# Tuning a minibinder against a LytR/AlgR family response regulator

The starting design is a 64-residue minibinder with three helices, and it has no reliably predicted way of sitting on its target. That target comes from a LytR/AlgR family response regulator transcription factor of Ruminococcus bicirculans, and may be a single domain of the protein. Every structure and effect described here comes from computation, not measurement.

Target sequence: MIRVAICDDDKHMQESLSKYLLDYSIQCDREIDHAEFDTCEELMDEYLKGNSFDVILLDIEFKNNDEKQMNGIELGKRLRGLYANDNTAIVYVTSYGEYAIDSIKIRPYDYIKKPITYERIVEFFETYYLDQAKRKKGV

Starting design: QRYPYGEAKRLIKRLYRRLKRLGVSKDAMIEILQAFAEELIREGAEEPKKLLNVFESYAKKIRQ

Predicted complex (target, then binder):
Amino acid sequence: MIRVAICDDDKHMQESLSKYLLDYSIQCDREIDHAEFDTCEELMDEYLKGNSFDVILLDIEFKNNDEKQMNGIELGKRLRGLYANDNTAIVYVTSYGEYAIDSIKIRPYDYIKKPITYERIVEFFETYYLDQAKRKKGV
Amino acid sequence: QRYPYGEAKRLIKRLYRRLKRLGVSKDAMIEILQAFAEELIREGAEEPKKLLNVFESYAKKIRQ
Repeated sequence: MIRVAICDDDKHMQESLSKYLLDYSIQCDREIDHAEFDTCEELMDEYLKGNSFDVILLDIEFKNNDEKQMNGIELGKRLRGLYANDNTAIVYVTSYGEYAIDSIKIRPYDYIKKPITYERIVEFFETYYLDQAKRKKGV
Repeated sequence: QRYPYGEAKRLIKRLYRRLKRLGVSKDAMIEILQAFAEELIREGAEEPKKLLNVFESYAKKIRQ
């Protein structure tokens, strides 16, 4: 069982990702559970409660609508700083690759460019499961 | 609420596996799973839209 966090304030994006995770879980017989978060603060609050995720699908905020709100790059920095031994796969989901260089310091597990497709989700998770199998063998 | 979403999803999965083991035809499996999902919704299962998506995902798997 892996636990996936979806962090995006766009309800249509949350619904699409949730449906793709469900379809992948059933089609490929993978045990996946997920939770949706509208803000990075809500996801951070789960970590402060002692909860964690194996994969975070994380939107990058492009608009400066509210400087008080934590964006996805800031969340990634905080998780790596506070939970240095955490192997959580942080995956940025974005319309553009413009933040790829800015995110190098965080070392995200992957980038997924919008628009998101079922096939891209399958590709990501099949690679993820292979990597997890290799890490177990190498330990 | 009679069925939390996670419990209702698990019940649909168990029925799918049982029907597959029994060798039920593809069309009959889809009809039975649809009827079961609709019954869970009528009995007050949480997240009816998500449960119909669960059924649709199993229907896709069966048809392939």

Each mutant is built on the working design, the best one so far, and compared with it. Mutations always refer to the binder.

## The surfaces of helices 1 and 3

How does Lys13Met + Arg17Val + Lys60Ala + Lys61Arg change binding? It erodes predicted binding. The first two mutations replace positive charges on helix 1 with hydrophobic groups, while the others remove one charge on helix 3 and keep another. Neither version docks convincingly, so contacts cannot explain the drop.

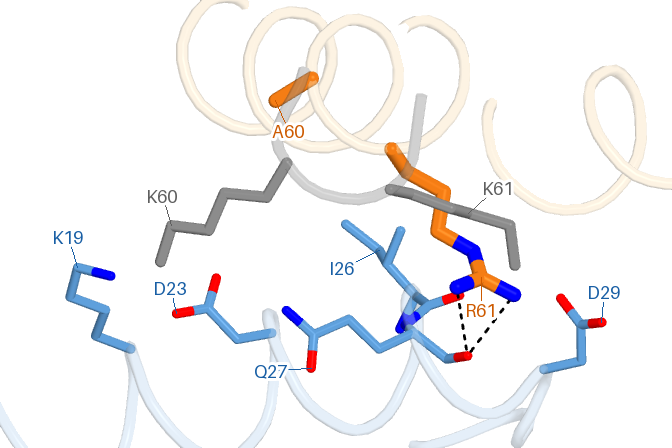
Lys61Arg and Lys60Ala near target Lys19, Asp23, Ile26, Gln27 and Asp29, with old side chains in gray, new ones in orange and target residues in blue. In every panel, a dashed line is a polar contact in that particular model; the description keeps to bonds found in a majority of the models.

Is Tyr5Ala + Arg17Pro + Ser57His + Lys60Tyr better, worse or a tie? Worse, by prediction. Helix 1 loses an aromatic ring and takes on a proline, while helix 3 gains two rings. Proline tends to disrupt helices, but with four mutations and an uncertain placement, it is only a suspect.

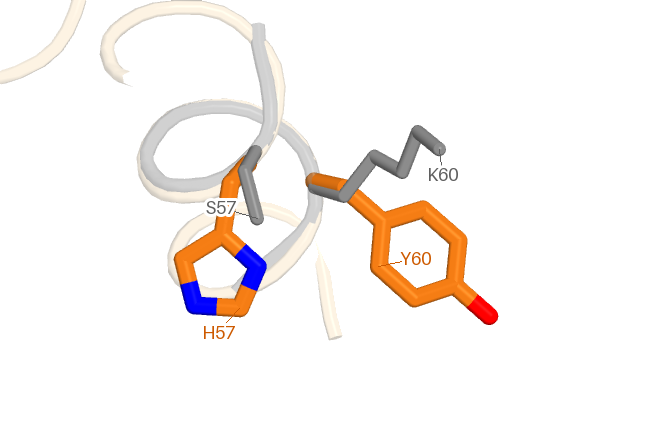
Ser57His and Lys60Tyr, with the old binder laid onto the new pose and no target residue close enough to draw.

Does Asn53His make a worse binder than the working design? No, it is predicted to bind about the same. Histidine offers a larger, flatter polar side chain on helix 3, but this alone does not settle the binder on the target, and it is not kept.

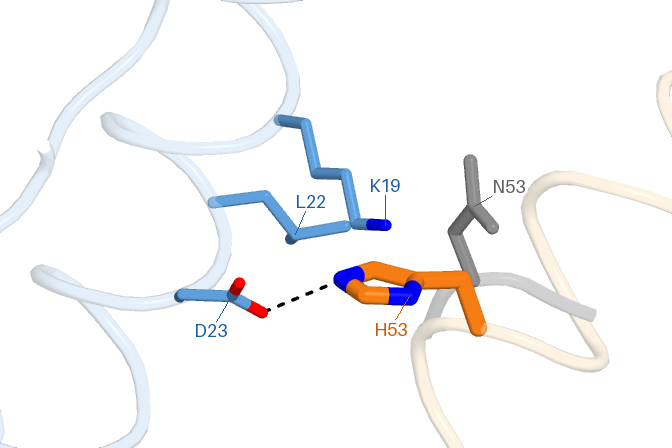
Asn53His beside target Lys19, Leu22 and Asp23.

Does Tyr5His + Lys9Arg + Lys13Leu + Lys60Leu sacrifice binding strength? Yes, the computed strength falls. Two lysines, one each on helices 1 and 3, become leucines, making the surface greasier and less positive. There is still no dependable interface from which to read a cause.

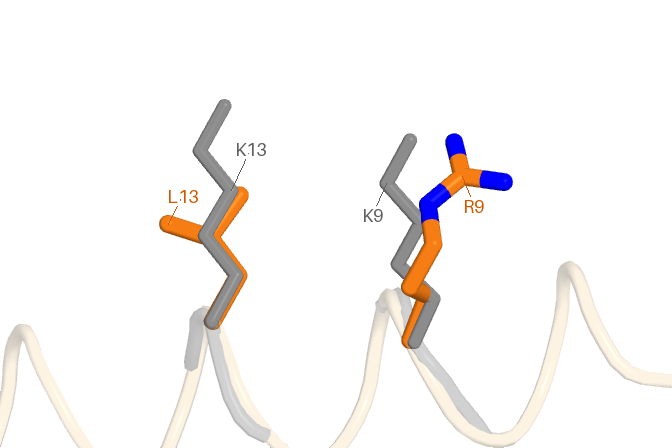
Lys9Arg and Lys13Leu, with the old binder laid onto the new pose and no target residue within drawing range.

Does Lys9Tyr + Asn53Met + Ser57Lys + Gln64Thr compromise binding? Yes, it is expected to. Helix 1 trades a charge for a ring, helix 3 gets two longer side chains, and the last residue shrinks. The placement remains unresolved, so the loss has no clear explanation.

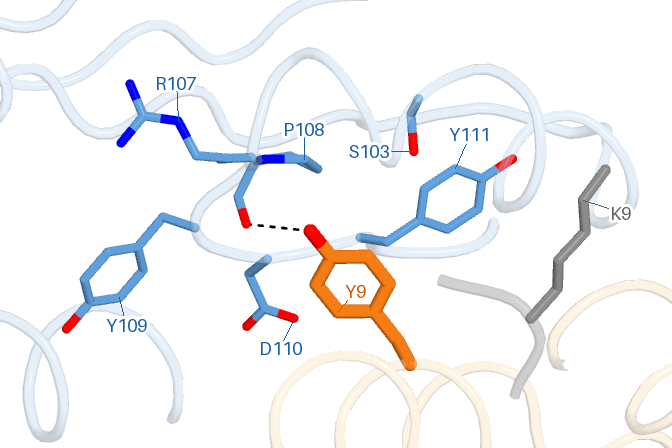
Lys9Tyr, with the old binder laid onto the new pose, near target Ser103, Arg107, Pro108, Tyr109, Asp110 and Tyr111.

What does Gly6Arg + Asn53His do to binding? It leaves predicted binding much as it is. Adding a positive side chain early in helix 1 alongside the histidine still produces no trustworthy pose. The starting sequence remains the working design.

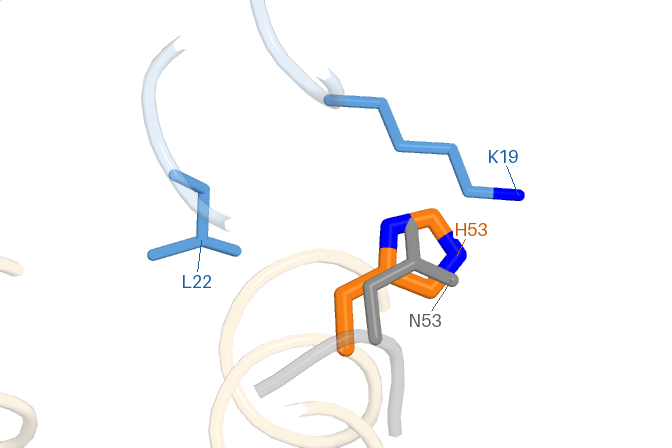
Asn53His beside target Lys19 and Leu22.

## Helix 3 and the loop before it

Where does Glu47Arg + Lys49Asp + Asn53His + Lys60Arg land: better, worse or level? Better, in the prediction, and all four mutations are carried forward. The binder now has a defined pose, with helix 3 against a target helix.

Binder Arg47, in the loop, forms a salt bridge with target Glu36, and binder Arg60 forms another with target Asp23. Between them, binder His53 rests against target Lys19 and Leu22 and hydrogen-bonds to Asp23. The binder's Asp49 has no consistent partner. Arginines suit this acidic surface, and the original glutamate at 47 would presumably be repelled. Still, no single mutation can take the credit, and Asn53His makes little difference when tried alone.

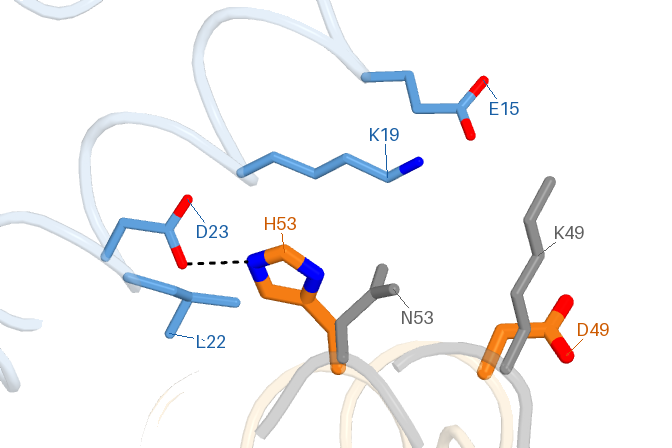
Asn53His and Lys49Asp near target Glu15, Lys19, Leu22 and Asp23.

Is the binder worse off with Lys50Leu? No, it is predicted to bind far better, and the leucine joins the working design. On helix 3, the lysine hydrogen-bonds to target Ser18 and His34, forms a salt bridge with Glu36 and leans on Leu22. Leucine keeps only the Leu22 contact. Elsewhere, binder Val54 also comes to rest on target Leu22, and binder Arg10 pairs with target Asp33.

Why would giving up those polar bonds help? Burying a charge means stripping away its water, a cost that hydrogen bonds do not always repay. Leucine probably covers the target's hydrophobic Leu22 without that penalty.

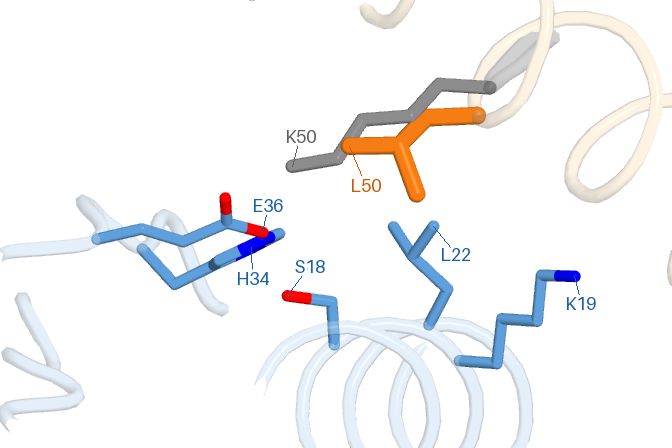
Lys50Leu among target Ser18, Lys19, Leu22, His34 and Glu36.

## Helix 1 and position 50

Does Tyr5Leu + Gly6Arg cost binding strength? No, modelled strength improves, and both mutations stay. Tyr5 only grazes target Leu22 and His34, and its replacement grazes just His34. Where Gly6 has no lasting contact, Arg6 lies against Asp33 on a target strand.

The neighbours adjust too. Binder Lys9 and Arg10 lose their salt bridges to target Asp33, Lys9 gains a hydrogen bond to target Ser25, and binder Leu50 extends its packing to target Ser18 and Lys19. The gain could come from either mutation or from this rearrangement. Gly6Arg is also part of an earlier tie, so any benefit it brings may depend on an established pose.

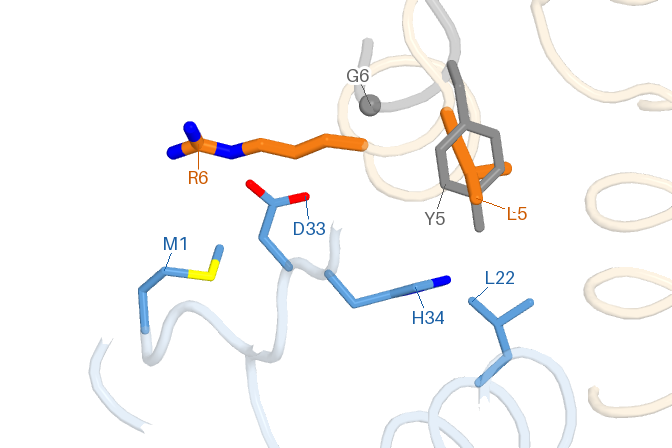
Tyr5Leu and Gly6Arg near target Met1, Leu22, Asp33 and His34.

Is binding compromised by Arg6Ala + Lys9Ile + Leu50Ile + Tyr58Phe? Yes, the prediction is far worse, and the pose shifts. Ala6 lets go of target Asp33. Ile9 still touches target Leu22 but cannot make the lysine's hydrogen bonds to Ser25 and the Ile32 backbone. Ile50 keeps only Lys19 of the leucine's target partners, while Phe58 sits on target Ile26 as the tyrosine does.

Binder Arg47 switches from target Glu36 to Glu15, and other polar contacts are reshuffled, including the loss of binder Lys13's bridge to target Glu31. With several anchors disturbed together, the damage cannot be assigned to one mutation.

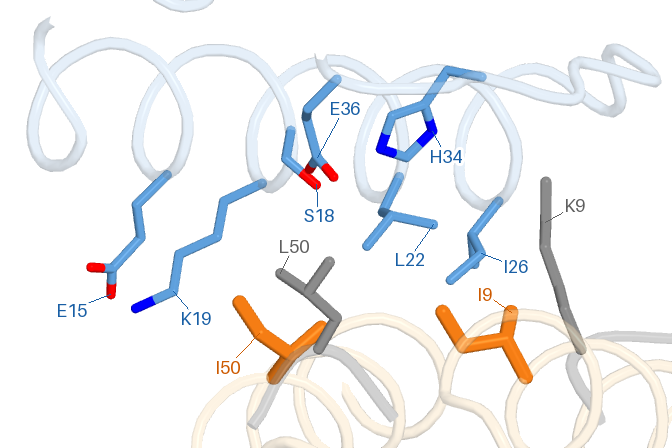
Leu50Ile and Lys9Ile with target Glu15, Ser18, Lys19, Leu22, Ile26, His34 and Glu36.

How does Leu50Lys affect binding? It sharply erodes predicted binding, so leucine stays. The leucine packs against target Ser18, Lys19 and Leu22. The restored lysine still touches Leu22, hydrogen-bonds to Ser18 and finds a salt bridge with Glu15. Meanwhile, binder Lys9 loses its bond to the target's Ile32 backbone, and binder Lys13 replaces Lys61 as the partner of target Asp29.

Position 50 has now been changed on its own in both directions, with a large preference for leucine each time. The likely lesson is that snug nonpolar packing matters more here than a salt bridge.

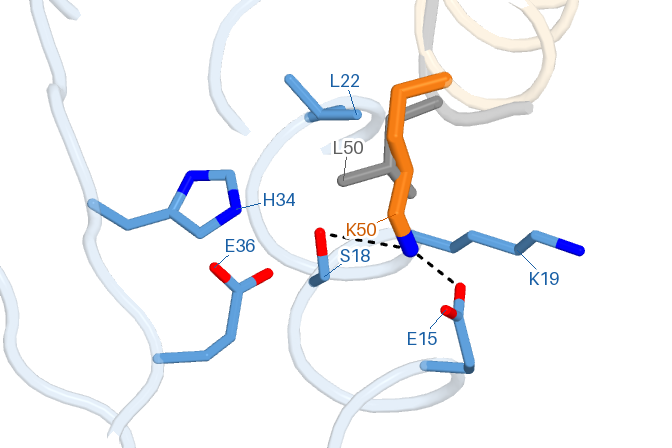
Leu50Lys among target Glu15, Ser18, Lys19, Leu22, His34 and Glu36.

## Around the edges of the interface

Is Gln1Ser + Pro4Thr + Leu52Arg a gain, a loss or a tie? A predicted tie, and the mutations are set aside. Positions 1 and 4 lie in the opening loop and position 52 in helix 3. None holds a contact with the target before or after, which may be why even a new charge is tolerated.

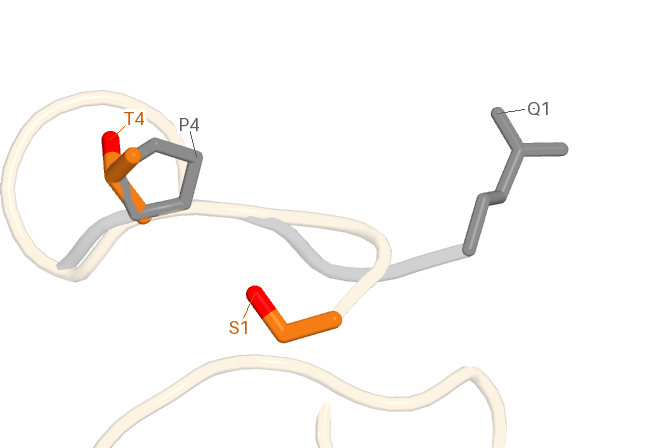
Gln1Ser and Pro4Thr, with the old binder laid onto the new pose and no target residue near enough to show.

Does Pro4Thr + Ile32Ala + Glu43Gln yield a poorer binder? No, it is expected to bind better, and it becomes the working design. Besides replacing the loop proline, it trims a hydrophobic side chain and removes a negative charge on helix 2. None of these positions steadily touches the target in either version, and binder Lys9 even loses its hydrogen bond to target Ser25.

The contacts do not explain this gain. Subtler helix packing or a charge better matched to the acidic site might contribute, but neither is tested separately.

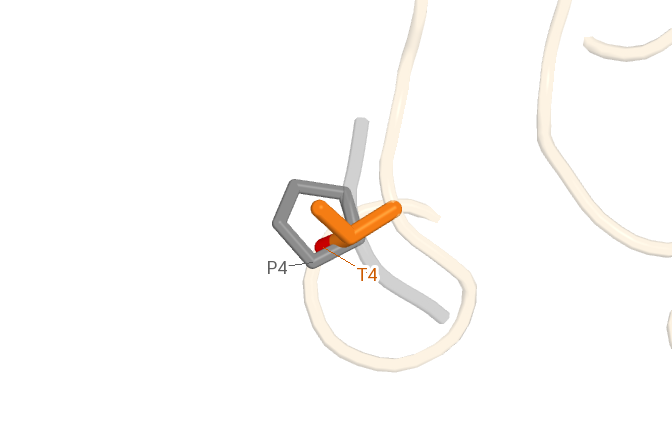
Pro4Thr, with no target residue close enough to draw.

Does Ala8Gly give up binding strength? No, predicted strength is about the same. This helix 1 position has no stable target contact with either residue. Glycine is generally less favourable in a helix, but no clear penalty shows here, and the working design keeps alanine.

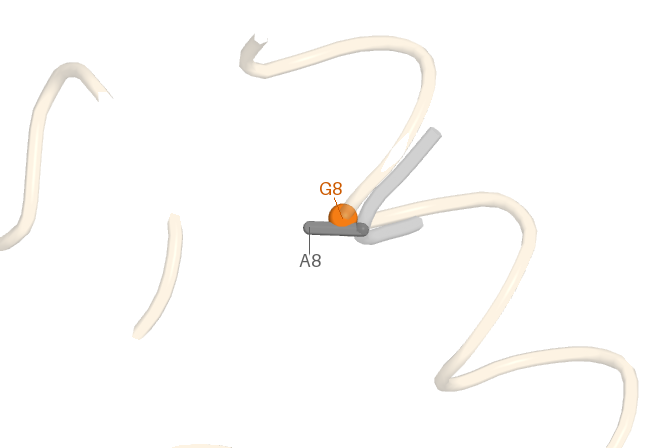
Ala8Gly, with no target residue within drawing range.

## Polar side chains on helices 1 and 3

Does Asp49Glu compromise binding? No, it roughly matches the working design in the prediction. Both side chains put a negative charge on helix 3 close to target Glu15, so the extra length presumably leaves the repulsion in place. Binder Lys9 regains its bond to target Ser25, while binder His53 loses its packing on target Leu22. Aspartate stays.

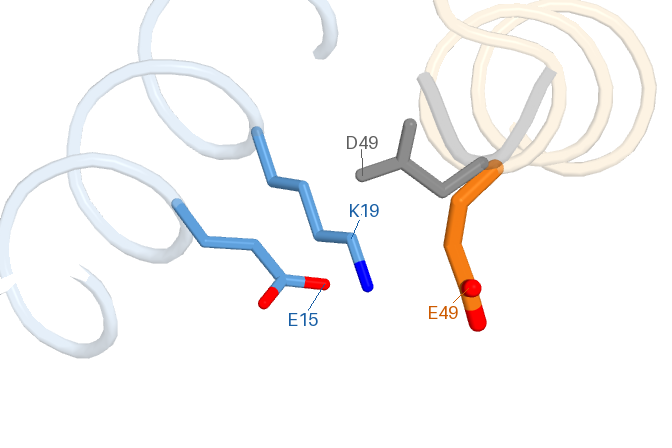
Asp49Glu near target Glu15 and Lys19.

What happens to binding with Lys9Glu? It weakens in the prediction, and lysine is retained. From helix 1, the lysine lays its carbon chain on target Leu22 and hydrogen-bonds to the backbone of target Ile32. Glutamate only brushes Leu22 and loses the bond. The likely trouble is that it is shorter, cannot donate a hydrogen bond when charged, and brings negative charge toward an acidic stretch of the target.

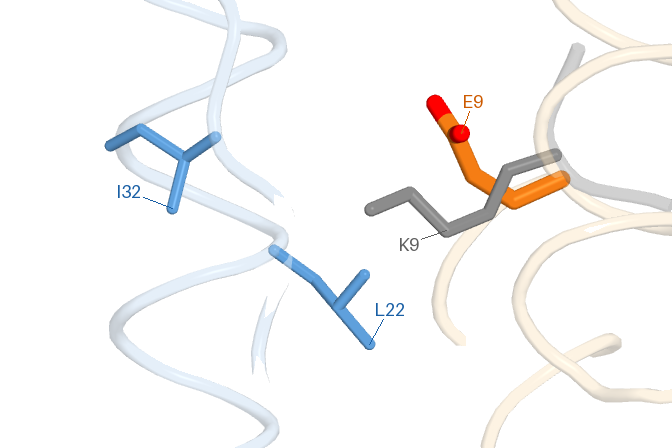
Lys9Glu beside target Leu22 and Ile32.

Does Ser57Thr come out ahead, behind or even? Behind, with weaker predicted binding, so serine stays. On helix 3, Ser57 hydrogen-bonds to target Asp23 and Gln27, makes a further backbone hydrogen bond with Gln27 and packs against Ile26. Threonine keeps the Asp23 bond and presses on Asp23 and Ile26, but loses both links to Gln27.

Binder His53 also loses its bond to the target's Lys19 backbone, and a new salt bridge from binder Arg17 to target Asp29 does not make up the difference. The extra methyl group probably crowds a closely fitted spot.

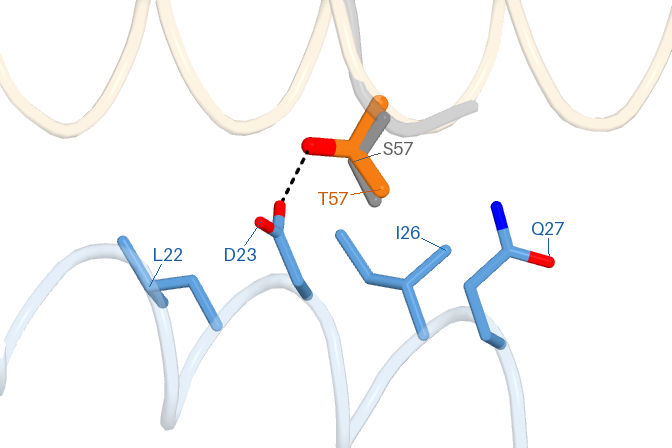
Ser57Thr among target Leu22, Asp23, Ile26 and Gln27.

## The interface as a whole

The best design is the working design that emerges from Pro4Thr + Ile32Ala + Glu43Gln. It also carries Tyr5Leu, Gly6Arg, Glu47Arg, Lys49Asp, Lys50Leu, Asn53His and Lys60Arg. It is predicted to bind far better than the start, with a confidently modelled interface.

Final design: QRYTLREAKRLIKRLYRRLKRLGVSKDAMIEALQAFAEELIRQGAERPDLLLHVFESYARKIRQ

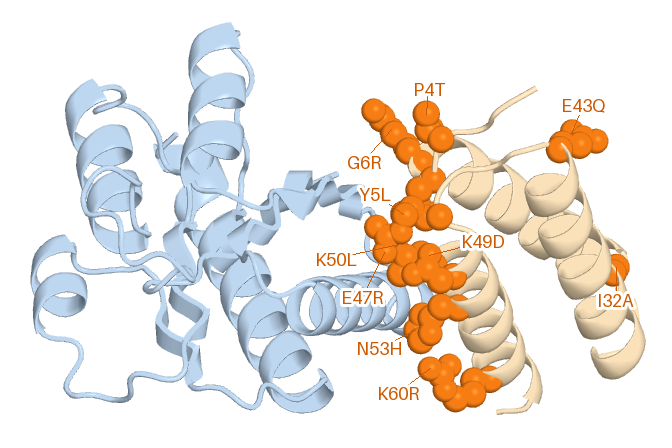
The final complex, with the target in pale blue, the binder in pale orange and side chains that differ from the start as orange spheres.

The predictions favor a binder that covers target Leu22 and Ile26 with nonpolar surface. Leucine at binder position 50 has the strongest support, with Val54 spanning both target residues and Tyr58 resting on Ile26. Beside them, the models use a polar ring, binder His53, to bond with target Asp23 and the Lys19 backbone. They prefer a small serine at 57, which reaches target Asp23 and Gln27.

Around this centre, the predictions favor long, positive side chains facing the target's acids. Binder Arg6 pairs with target Asp33, Lys13 with Glu31, Arg47 with Glu36, Arg60 with Asp23 and Lys61 with Asp29, though none of these is tested alone. Binder Lys9 supplies both packing on target Leu22 and a bond to the Ile32 backbone. The binder's Asp49 remains near the like-charged target Glu15, with no sign that glutamate does better there.

The substitutions the predictions most clearly advise against are lysine at 50, glutamate at 9 and threonine at 57.